# Fitting a nanobody to a fatty-acid–CoA ligase

A tyrosine on a β-strand, with a helix and several loops nearby, marked the site studied here. The target was a long-chain-fatty-acid–CoA ligase from the bivalve group Pteriomorphia, possibly just one domain of it, and the binder was a 117-residue nanobody. Every structure and outcome below came from computational prediction, and none from laboratory measurement.

Target: MLCTWKGENVSTTEVANIITTLPFIIDANVYGITVPGHDGRAGMASIILKDNEEMSVEKLNAIYNHLEQKLPKYARPIVLRFERKMRTTGTFKNQKGDLMKEGFDPNIVSDPMYYLSTEAKSYMPLDKESYHHMLQSKL

Starting nanobody: QVQLVESGGGLVQPGGSLRLSCAASRSIAGMAYVGWYRQAPGKERESVASHYFNGVTNYADSVKGRFTISRDNAKNTVYLQMNSLKPEDTAVYYCTTYSLETWSRSWGQGTQVTVSS

Co-folded model of the target and the binder:
């Protein structure tokens, strides 16, 4: 499916496929989000780690480097969300429509989230402090 | 929960130096970043310096070249060396970390720095 991010066509399926080539990732859902106070849309990914994997600074840096190598800048998700497994459902509960509605506000989304930081050359934790800073900066 | 305790603040004349320390209750080696923020009366809290897990550092333009952040993982301590201090640097300085163990940011209580004749 093609989406327009900052005036460029982006295949969400291609981005998701690239993310899932990382050995510690089992699945990825890629979708567009609207950023408050900014025009246009940007990319976001909801990711599920493999069962025996926990998030680490090394994994965040590995995702950053992988996407930098494989995707042009405009196609790289600016936010990553890491969903927990739902034991009672036995399936992914995340659907693109619901994910798009939830966005990336840490006051709304309780899952761990990480933003693309060019300053840190890595994905970095998205919390209330960094969310505020992110909305005030140029995307 | 990570506890952070700042020290080293005080009153200093313009042009002087101070070294702030921040002692952490847990290892800082695996934290996503450690950093210093400051807040002057009537102003928004602003980032001063950051030291990311991969060794990258970043500084506010207003302090670049005068302040240096460092960390000593063996002592679980973060430092801010502040040189050539100006009255504009007067603020409460806060140490902060983000721990992936707790998935949360921690703040110290702050230490006052006053630059005045």
């Amino acid at each position: 499916m093609l989406c327009t991010w900052k005036g460029e066509n982006v295949s969400t399926t291609e981005v998701a496929n690239i993310i899932t080539t990382l050995p510690f990732i089992i699945d990825a859902n890629v979708y567009g989000i609207t950023v408050p106070g900014h025009d246009g849309r940007a990319g976001m990914a909801s990711i599920i780690l493999k069962d025996n994997e926990e998030m680490s600074v090394e994994k965040l840096n590995a995702i950053y480097n992988h996407l930098e190598q494989k995707l042009p800048k405009y196609a790289r998700p600016i936010v990553l969300r890491f969903e927990r497994k739902m034991r009672t459902t036995g399936t992914f509960k995340n659907q693109k429509g619901d994910l798009m509605k939830e966005g990336f506000d840490p006051n709304i989304v309780s899952d761990p989230m990480y933003y693309l930081s060019t300053e840190a050359k890595s994905y970095m934790p998205l919390d209330k402090e960094s969310y505020h800073h992110m909305l005030q900066s140029k995307l | 929960q990570v506890q952070l305790v700042e020290s080293g603040g005080g009153l200093v004349q313009p042009g002087g130096s101070l070294r702030l320390s921040c002692a952490a209750s847990r290892s800082i080696a695996g934290m996503a970043y450690v950093g210093w923020y400051r807040q002057a009366p009537g102003k928004e809290r602003e980032s001063v310096a950051s030291h990311y897990f991969n060794g990258v550092t970043n500084y506010a333009d207003s302090v670049k070249g005068r302040f240096t952040i460092s960390r000593d993982n063996a002592k679980n301590t973060v430092y801010l060396q502040m040189n050539s201090l100006k009255p504009e640097d007067t603020a409460v300085y806060y140490c902060t970390t983000y721990s992936l163990e707790t998935w949360s940011r921690s703040w110290g209580q702050g230490t006052q720095v006053t630059v005045s004749s």

Numbering runs sequentially along each chain and follows no antibody scheme. The tyrosine was the target's Y114, and its neighbours included V57, P112 and P125, a polar stretch from E119 to S122, and the acidic D127 and E129. Each mutant of the nanobody was built on the running best, initially the starting design.

## 1. V56->A + Y98->K + L100->V

The binder's V56 grazed the target's E119 and A120, Y98 lay against P125 and D127, and L100 rested on S56, V57 and Y114. With all three replaced, predicted binding deteriorated sharply.

No reliable placement emerged. Shorter side chains and a lost ring may have removed too much nonpolar surface, but no single mutation could be blamed.

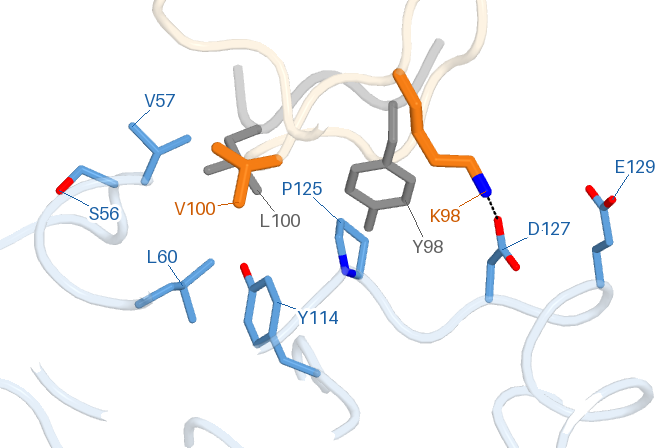
L100->V and Y98->K near the target's V57, Y114, P125 and D127, with old side chains gray, new ones orange and target residues blue. Each close-up shows one of several predicted models, with close polar atoms joined by dashes; only those that persist from model to model count as bonds in the text.

## 2. W103->F

In CDR3, the binder's W103 leaned on the target's M55, P112 and Y114. Relative to the running best, predicted binding improved, and W103->F was carried forward.

Phenylalanine kept P112 and Y114 while giving up M55. The smaller ring may have fitted this patch more comfortably, although the contacts alone did not explain the gain.

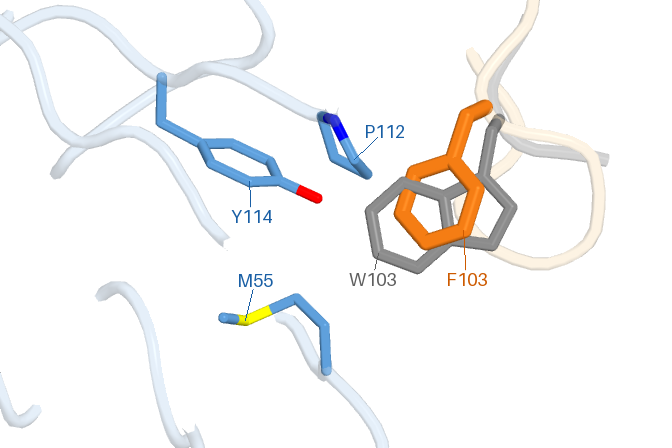
W103->F beside the target's M55, P112 and Y114.

## 3. A32->V + Y33->E + F53->H

The binder's A32 touched the target's P125, Y33 covered M124, and F53 met V57, N61 and S122. This mutant was predicted to bind much more strongly and became the running best.

V32 reached M124 as well as P125, while E33 only brushed M124. H53 stayed against V57 and N61 and hydrogen-bonded to S122, as a ring bearing nitrogens can. Elsewhere, the binder's Y52 gained contact with the target's E119, and N54 and V56 engaged K121. The binder's R105 lost its salt bridge to the target's D127, and R105 and W107 left E129. A closer fit along the target's E119 to P125 probably outweighed those losses, though the credit belonged to the set.

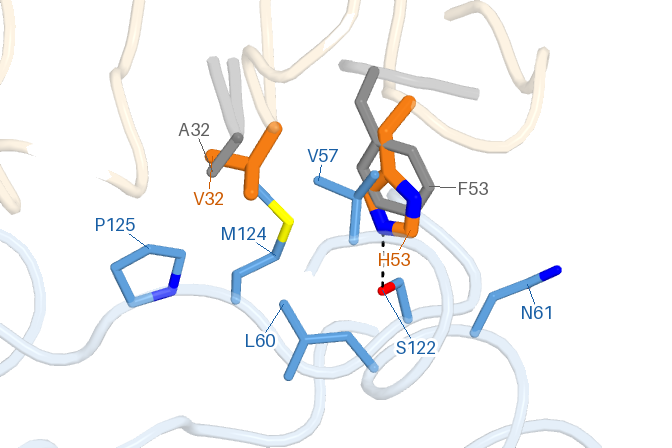
F53->H and A32->V with the target's V57, N61, S122, M124 and P125.

## 4. V32->W + Y52->I + F103->V

The binder's V32 sat on the target's M124 and P125. Y52 hydrogen-bonded to E119 and lay along A120 and M124, while F103 now touched P112, Y114 and P125. Predicted affinity fell steeply for this mutant.

The complex could not be modelled with confidence. Crowding by tryptophan and the removal of two aromatic rings were both plausible causes.

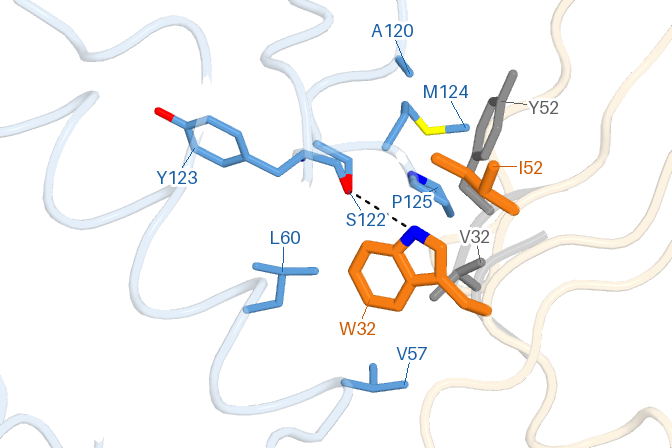
V32->W and Y52->I near the target's V57, A120, M124 and P125.

## 5. Y52->K + H53->E + F103->M

The binder's Y52 and H53 held the target's E119 and S122 by hydrogen bonds, and F103 covered P112, Y114 and P125. After these substitutions, computed binding deteriorated severely.

No dependable arrangement was found. Three rings had become flexible chains, two of them charged, which probably matched the surface less well.

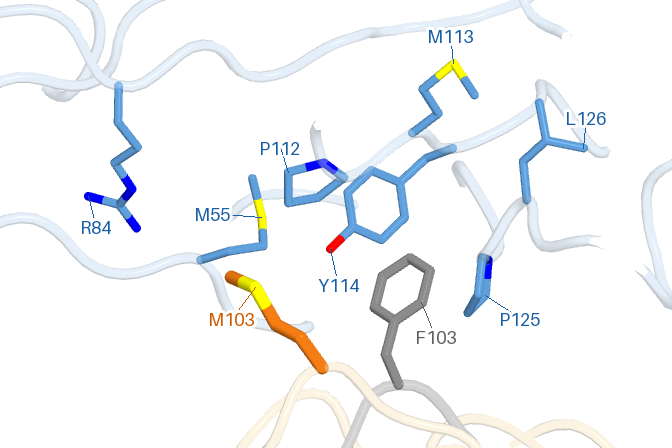
F103->M near the target's M55, P112, Y114 and P125.

## 6. V56->F

In CDR2, the binder's V56 nestled against the target's A120 and K121. Compared with the running best, modelled binding worsened greatly.

F56 touched E119 and A120, and the nanobody shifted. The binder's Y98 gained a hydrogen bond to the target's Y114 and Y37 reached E129, but Y52 lost E119 and V32 lost M124. The ring was probably too bulky for the original seating.

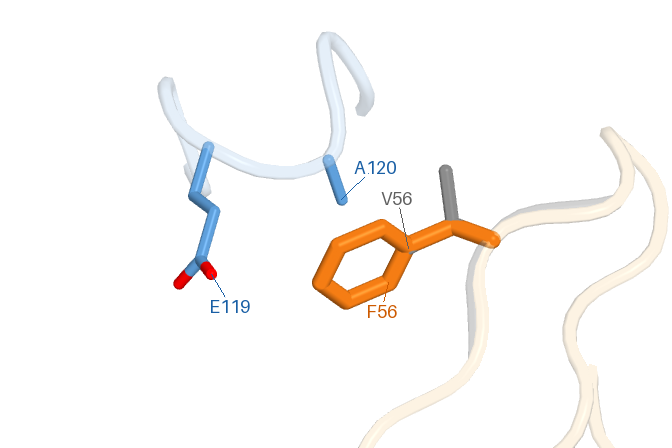
V56->F by the target's E119 and A120, with the old binder laid onto the new pose.

## 7. N58->L + L100->V + F103->Y

The binder's N58 hydrogen-bonded to the target's E119, L100 spanned M55, S56, V57, L60 and Y114, and F103 met P112, Y114 and P125. This mutant's predicted binding was far weaker than that of the running best.

L58 touched E119 and M124 but could form no side-chain hydrogen bond. V100 fell short of L60 and Y114, and Y103 met only M55 and P112. The binder's Y52 also let go of the target's E119. Its R105 regained the salt bridge to D127, which apparently could not offset such losses.

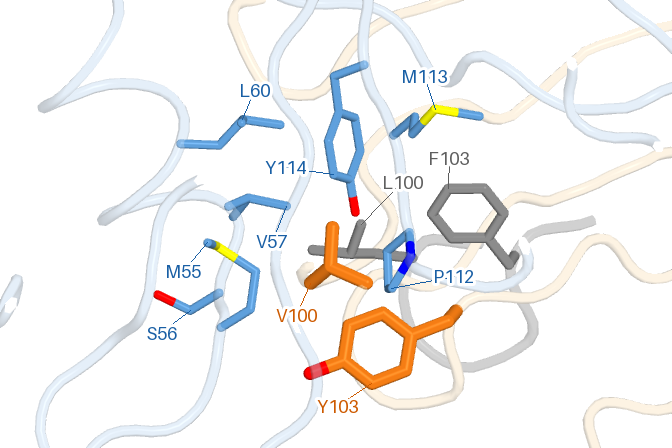
L100->V and F103->Y among the target's M55, V57, L60, P112 and Y114.

## 8. A29->F + G30->N + E33->S

In CDR1, the binder's A29 had no consistent partner, G30 skimmed the target's V57, and E33 skimmed M124. Expected affinity dropped a long way for this mutant.

The new residues made only glancing contacts, with the target's E58, V57 and M124 respectively. However, the binder's H53 lost its hydrogen bond to the target's S122, and N58 lost its bond to E119. Changing CDR1 may have disturbed CDR2 indirectly, perhaps because glycine allows backbone shapes that other residues resist.

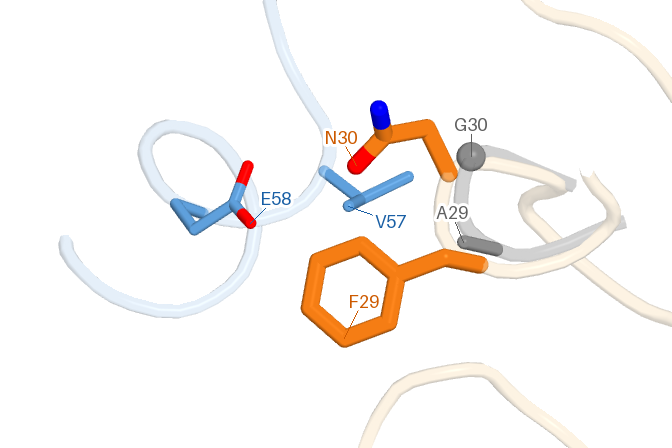
G30->N and A29->F near the target's V57 and E58.

## 9. Y52->K

The binder's Y52 offered its hydroxyl to the target's E119 and its ring to A120 and M124. With lysine there, predicted binding deteriorated drastically.

No credible complex emerged. Lysine might have paired with the glutamate, but charge apparently could not replace a rigid ring ending in a hydrogen-bond donor. This mutation alone could have accounted for the result of mutant 5.

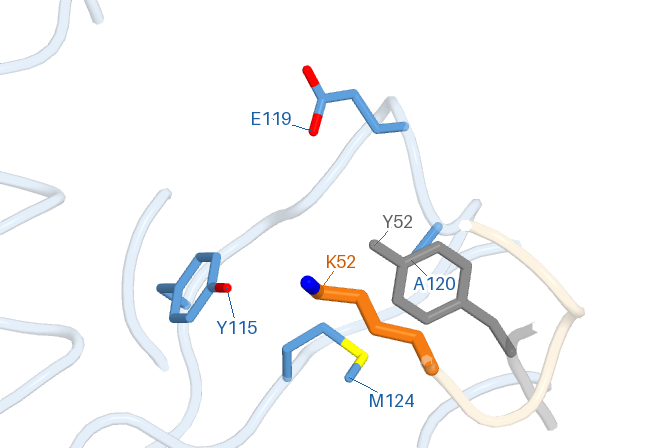
Y52->K near the target's E119, A120 and M124.

## 10. M31->F + H53->F + Y98->E

The binder's M31 brushed the target's V57, H53 met V57, N61 and S122, and Y98 lay on P125 while hydrogen-bonding to D127. Against the running best, computed binding declined heavily.

F31 remained marginal. F53 touched V57 and E58, without the bond to S122. E98 kept P125 but placed a negative charge close to D127. Repulsion and lost hydrogen bonds were likely contributors, though neither was tested alone.

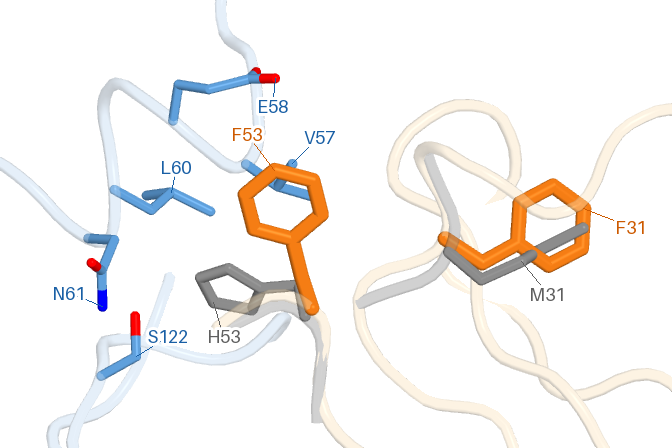
H53->F and M31->F beside the target's V57, E58, N61 and S122.

## 11. E33->L + V56->P + L100->F

The binder's E33 grazed the target's M124, V56 touched A120 and K121, and L100 filled the patch around V57, L60 and Y114. This mutant was predicted to bind far more weakly than the running best.

L33 stayed peripheral, F100 kept leucine's partners, and P56 retained only A120. The nanobody moved, parting its Y52 from the target's E119 and its H53 from N61. Proline may have strained CDR2, or the larger F100 may have displaced the binder.

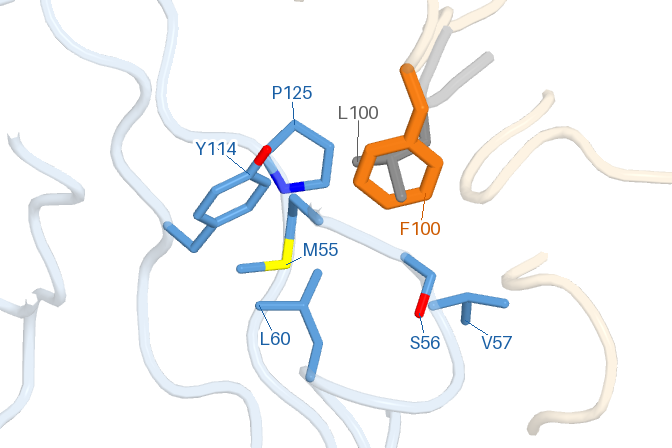
L100->F among the target's M55, S56, V57, L60 and Y114.

## 12. N58->G + L100->Q + R105->T

The binder's N58 bonded to the target's E119, L100 occupied the largely nonpolar patch beside Y114, and R105 had no lasting contact. Modelled affinity fell markedly for this mutant.

The binding arrangement was left uncertain. Glycine removed a hydrogen-bonding side chain and glutamine brought an amide to a greasy surface, either of which could have been costly.

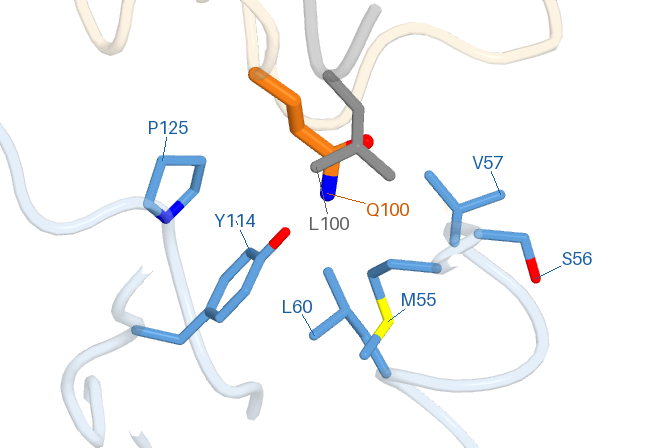
L100->Q near the target's V57, L60 and Y114, with the mutant laid onto the earlier design's pose.

## 13. S50->G + Y52->L + N54->W

The binder's S50 had no regular partner, Y52 engaged the target's E119, A120 and M124, and N54 hydrogen-bonded to the backbone of A120 and K121. With these mutations, predicted binding deteriorated greatly.

G50 remained out of contact, L52 kept A120 and M124 but lost E119, and W54 turned to V57. The binder's H53 also lost the target's N61 and S122. Nonpolar contact seemed a poor exchange for CDR2's hydrogen bonds.

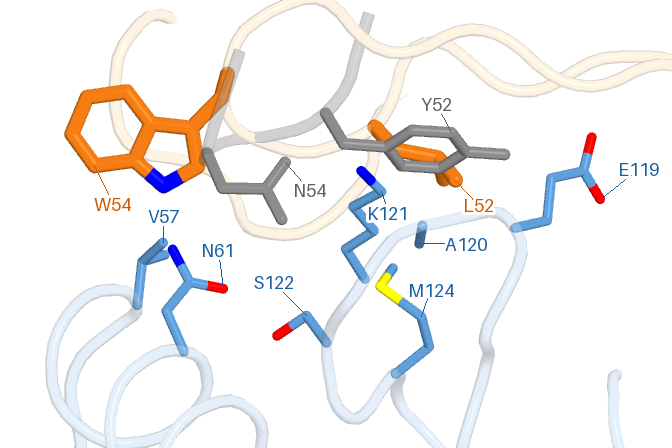
N54->W and Y52->L near the target's V57, E119, A120, K121 and M124.

## 14. F103->V

The binder's F103 rested against the target's P112, Y114 and P125. Relative to the running best, predicted binding weakened, though less severely than in the preceding mutant.

Valine merely grazed P125. Together with mutant 2, this suggested a preferred size: phenylalanine did better than the larger tryptophan, while valine was too short to cover the patch.

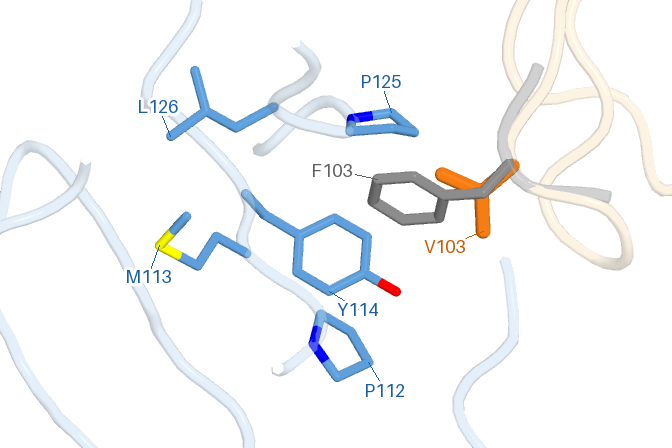
F103->V beside the target's P112, Y114 and P125.

## 15. G30->L + Y52->G + N54->L

The binder's G30 lightly touched the target's V57, Y52 bonded to E119, and N54 bonded to the backbone of A120 and K121. This mutant's computed binding was much weaker than that of the running best.

No trustworthy pose resulted. Leucine resembles asparagine in size but lacks its amide, and glycine removed the tyrosine side chain entirely, so CDR2 probably lost much of its hold.

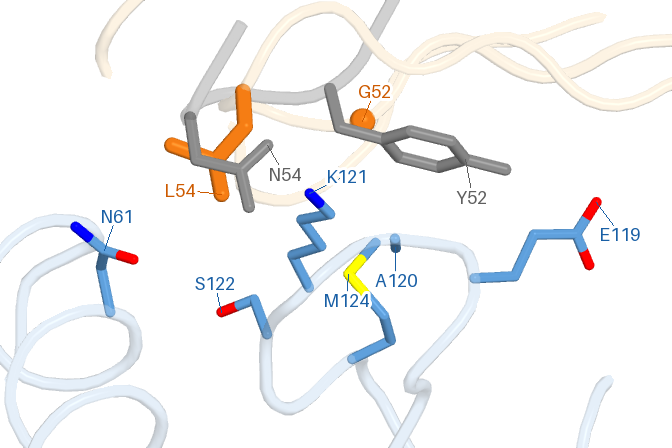
N54->L and Y52->G near the target's E119, A120, K121 and M124.

## 16. V32->M + Y52->R + Y98->E

The binder's V32 touched the target's M124 and P125, while Y52 and Y98 hydrogen-bonded to E119 and D127 respectively. Predicted affinity fell sharply for this mutant.

The nanobody could not be placed reliably. Arginine may have shared lysine's shortcomings at position 52, and E98 may again have been repelled by the target's D127.

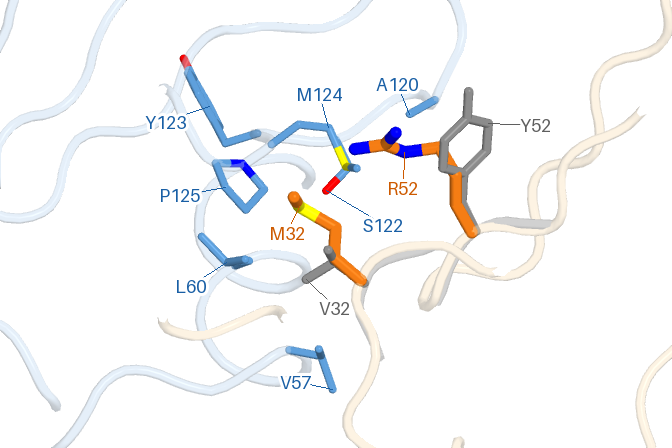
Y52->R and V32->M near the target's A120, M124 and P125, with the mutant laid onto the earlier design's pose.

## What the predictions favored

The overall best was mutant 3, carrying A32->V + Y33->E + F53->H + W103->F. Its interface was modelled with confidence, and its predicted binding was far stronger than that of the starting design.

Final nanobody: QVQLVESGGGLVQPGGSLRLSCAASRSIAGMVEVGWYRQAPGKERESVASHYHNGVTNYADSVKGRFTISRDNAKNTVYLQMNSLKPEDTAVYYCTTYSLETFSRSWGQGTQVTVSS

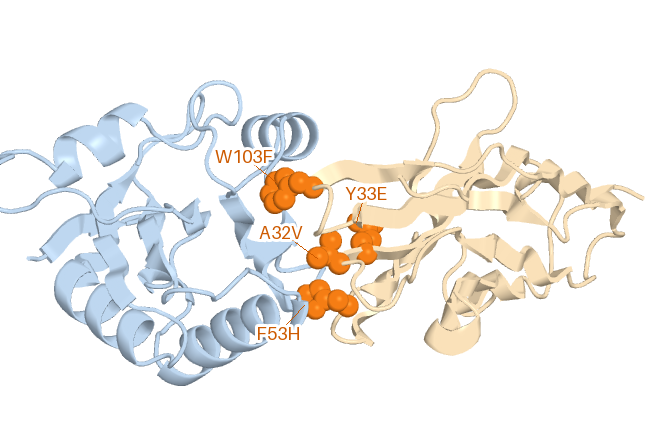
The whole final complex, with the target pale blue, the binder pale orange and side chains that differ from the start as orange spheres.

Along the target's E119 to S122, the predictions favored a hydrogen-bonding CDR2: tyrosine at binder position 52 and asparagine at 58 for E119, asparagine at 54 for the backbone, histidine at 53 for S122, and a compact valine at 56. On the nonpolar surface, they favored the binder's V32 against the target's M124 and P125, L100 against V57, L60 and Y114, and F103 against P112, Y114 and P125. The binder's Y98 joined P125 to the acidic D127. Single mutations supported the choices at 52, 56 and 103, while the rest depended on contacts and combined changes.

The predictions argued against lysine at binder position 52, a bulky ring at 56, and either tryptophan or valine in place of F103. More tentatively, they disfavored an acid facing the target's D127 and any change that pulled CDR2 away from E119 and S122.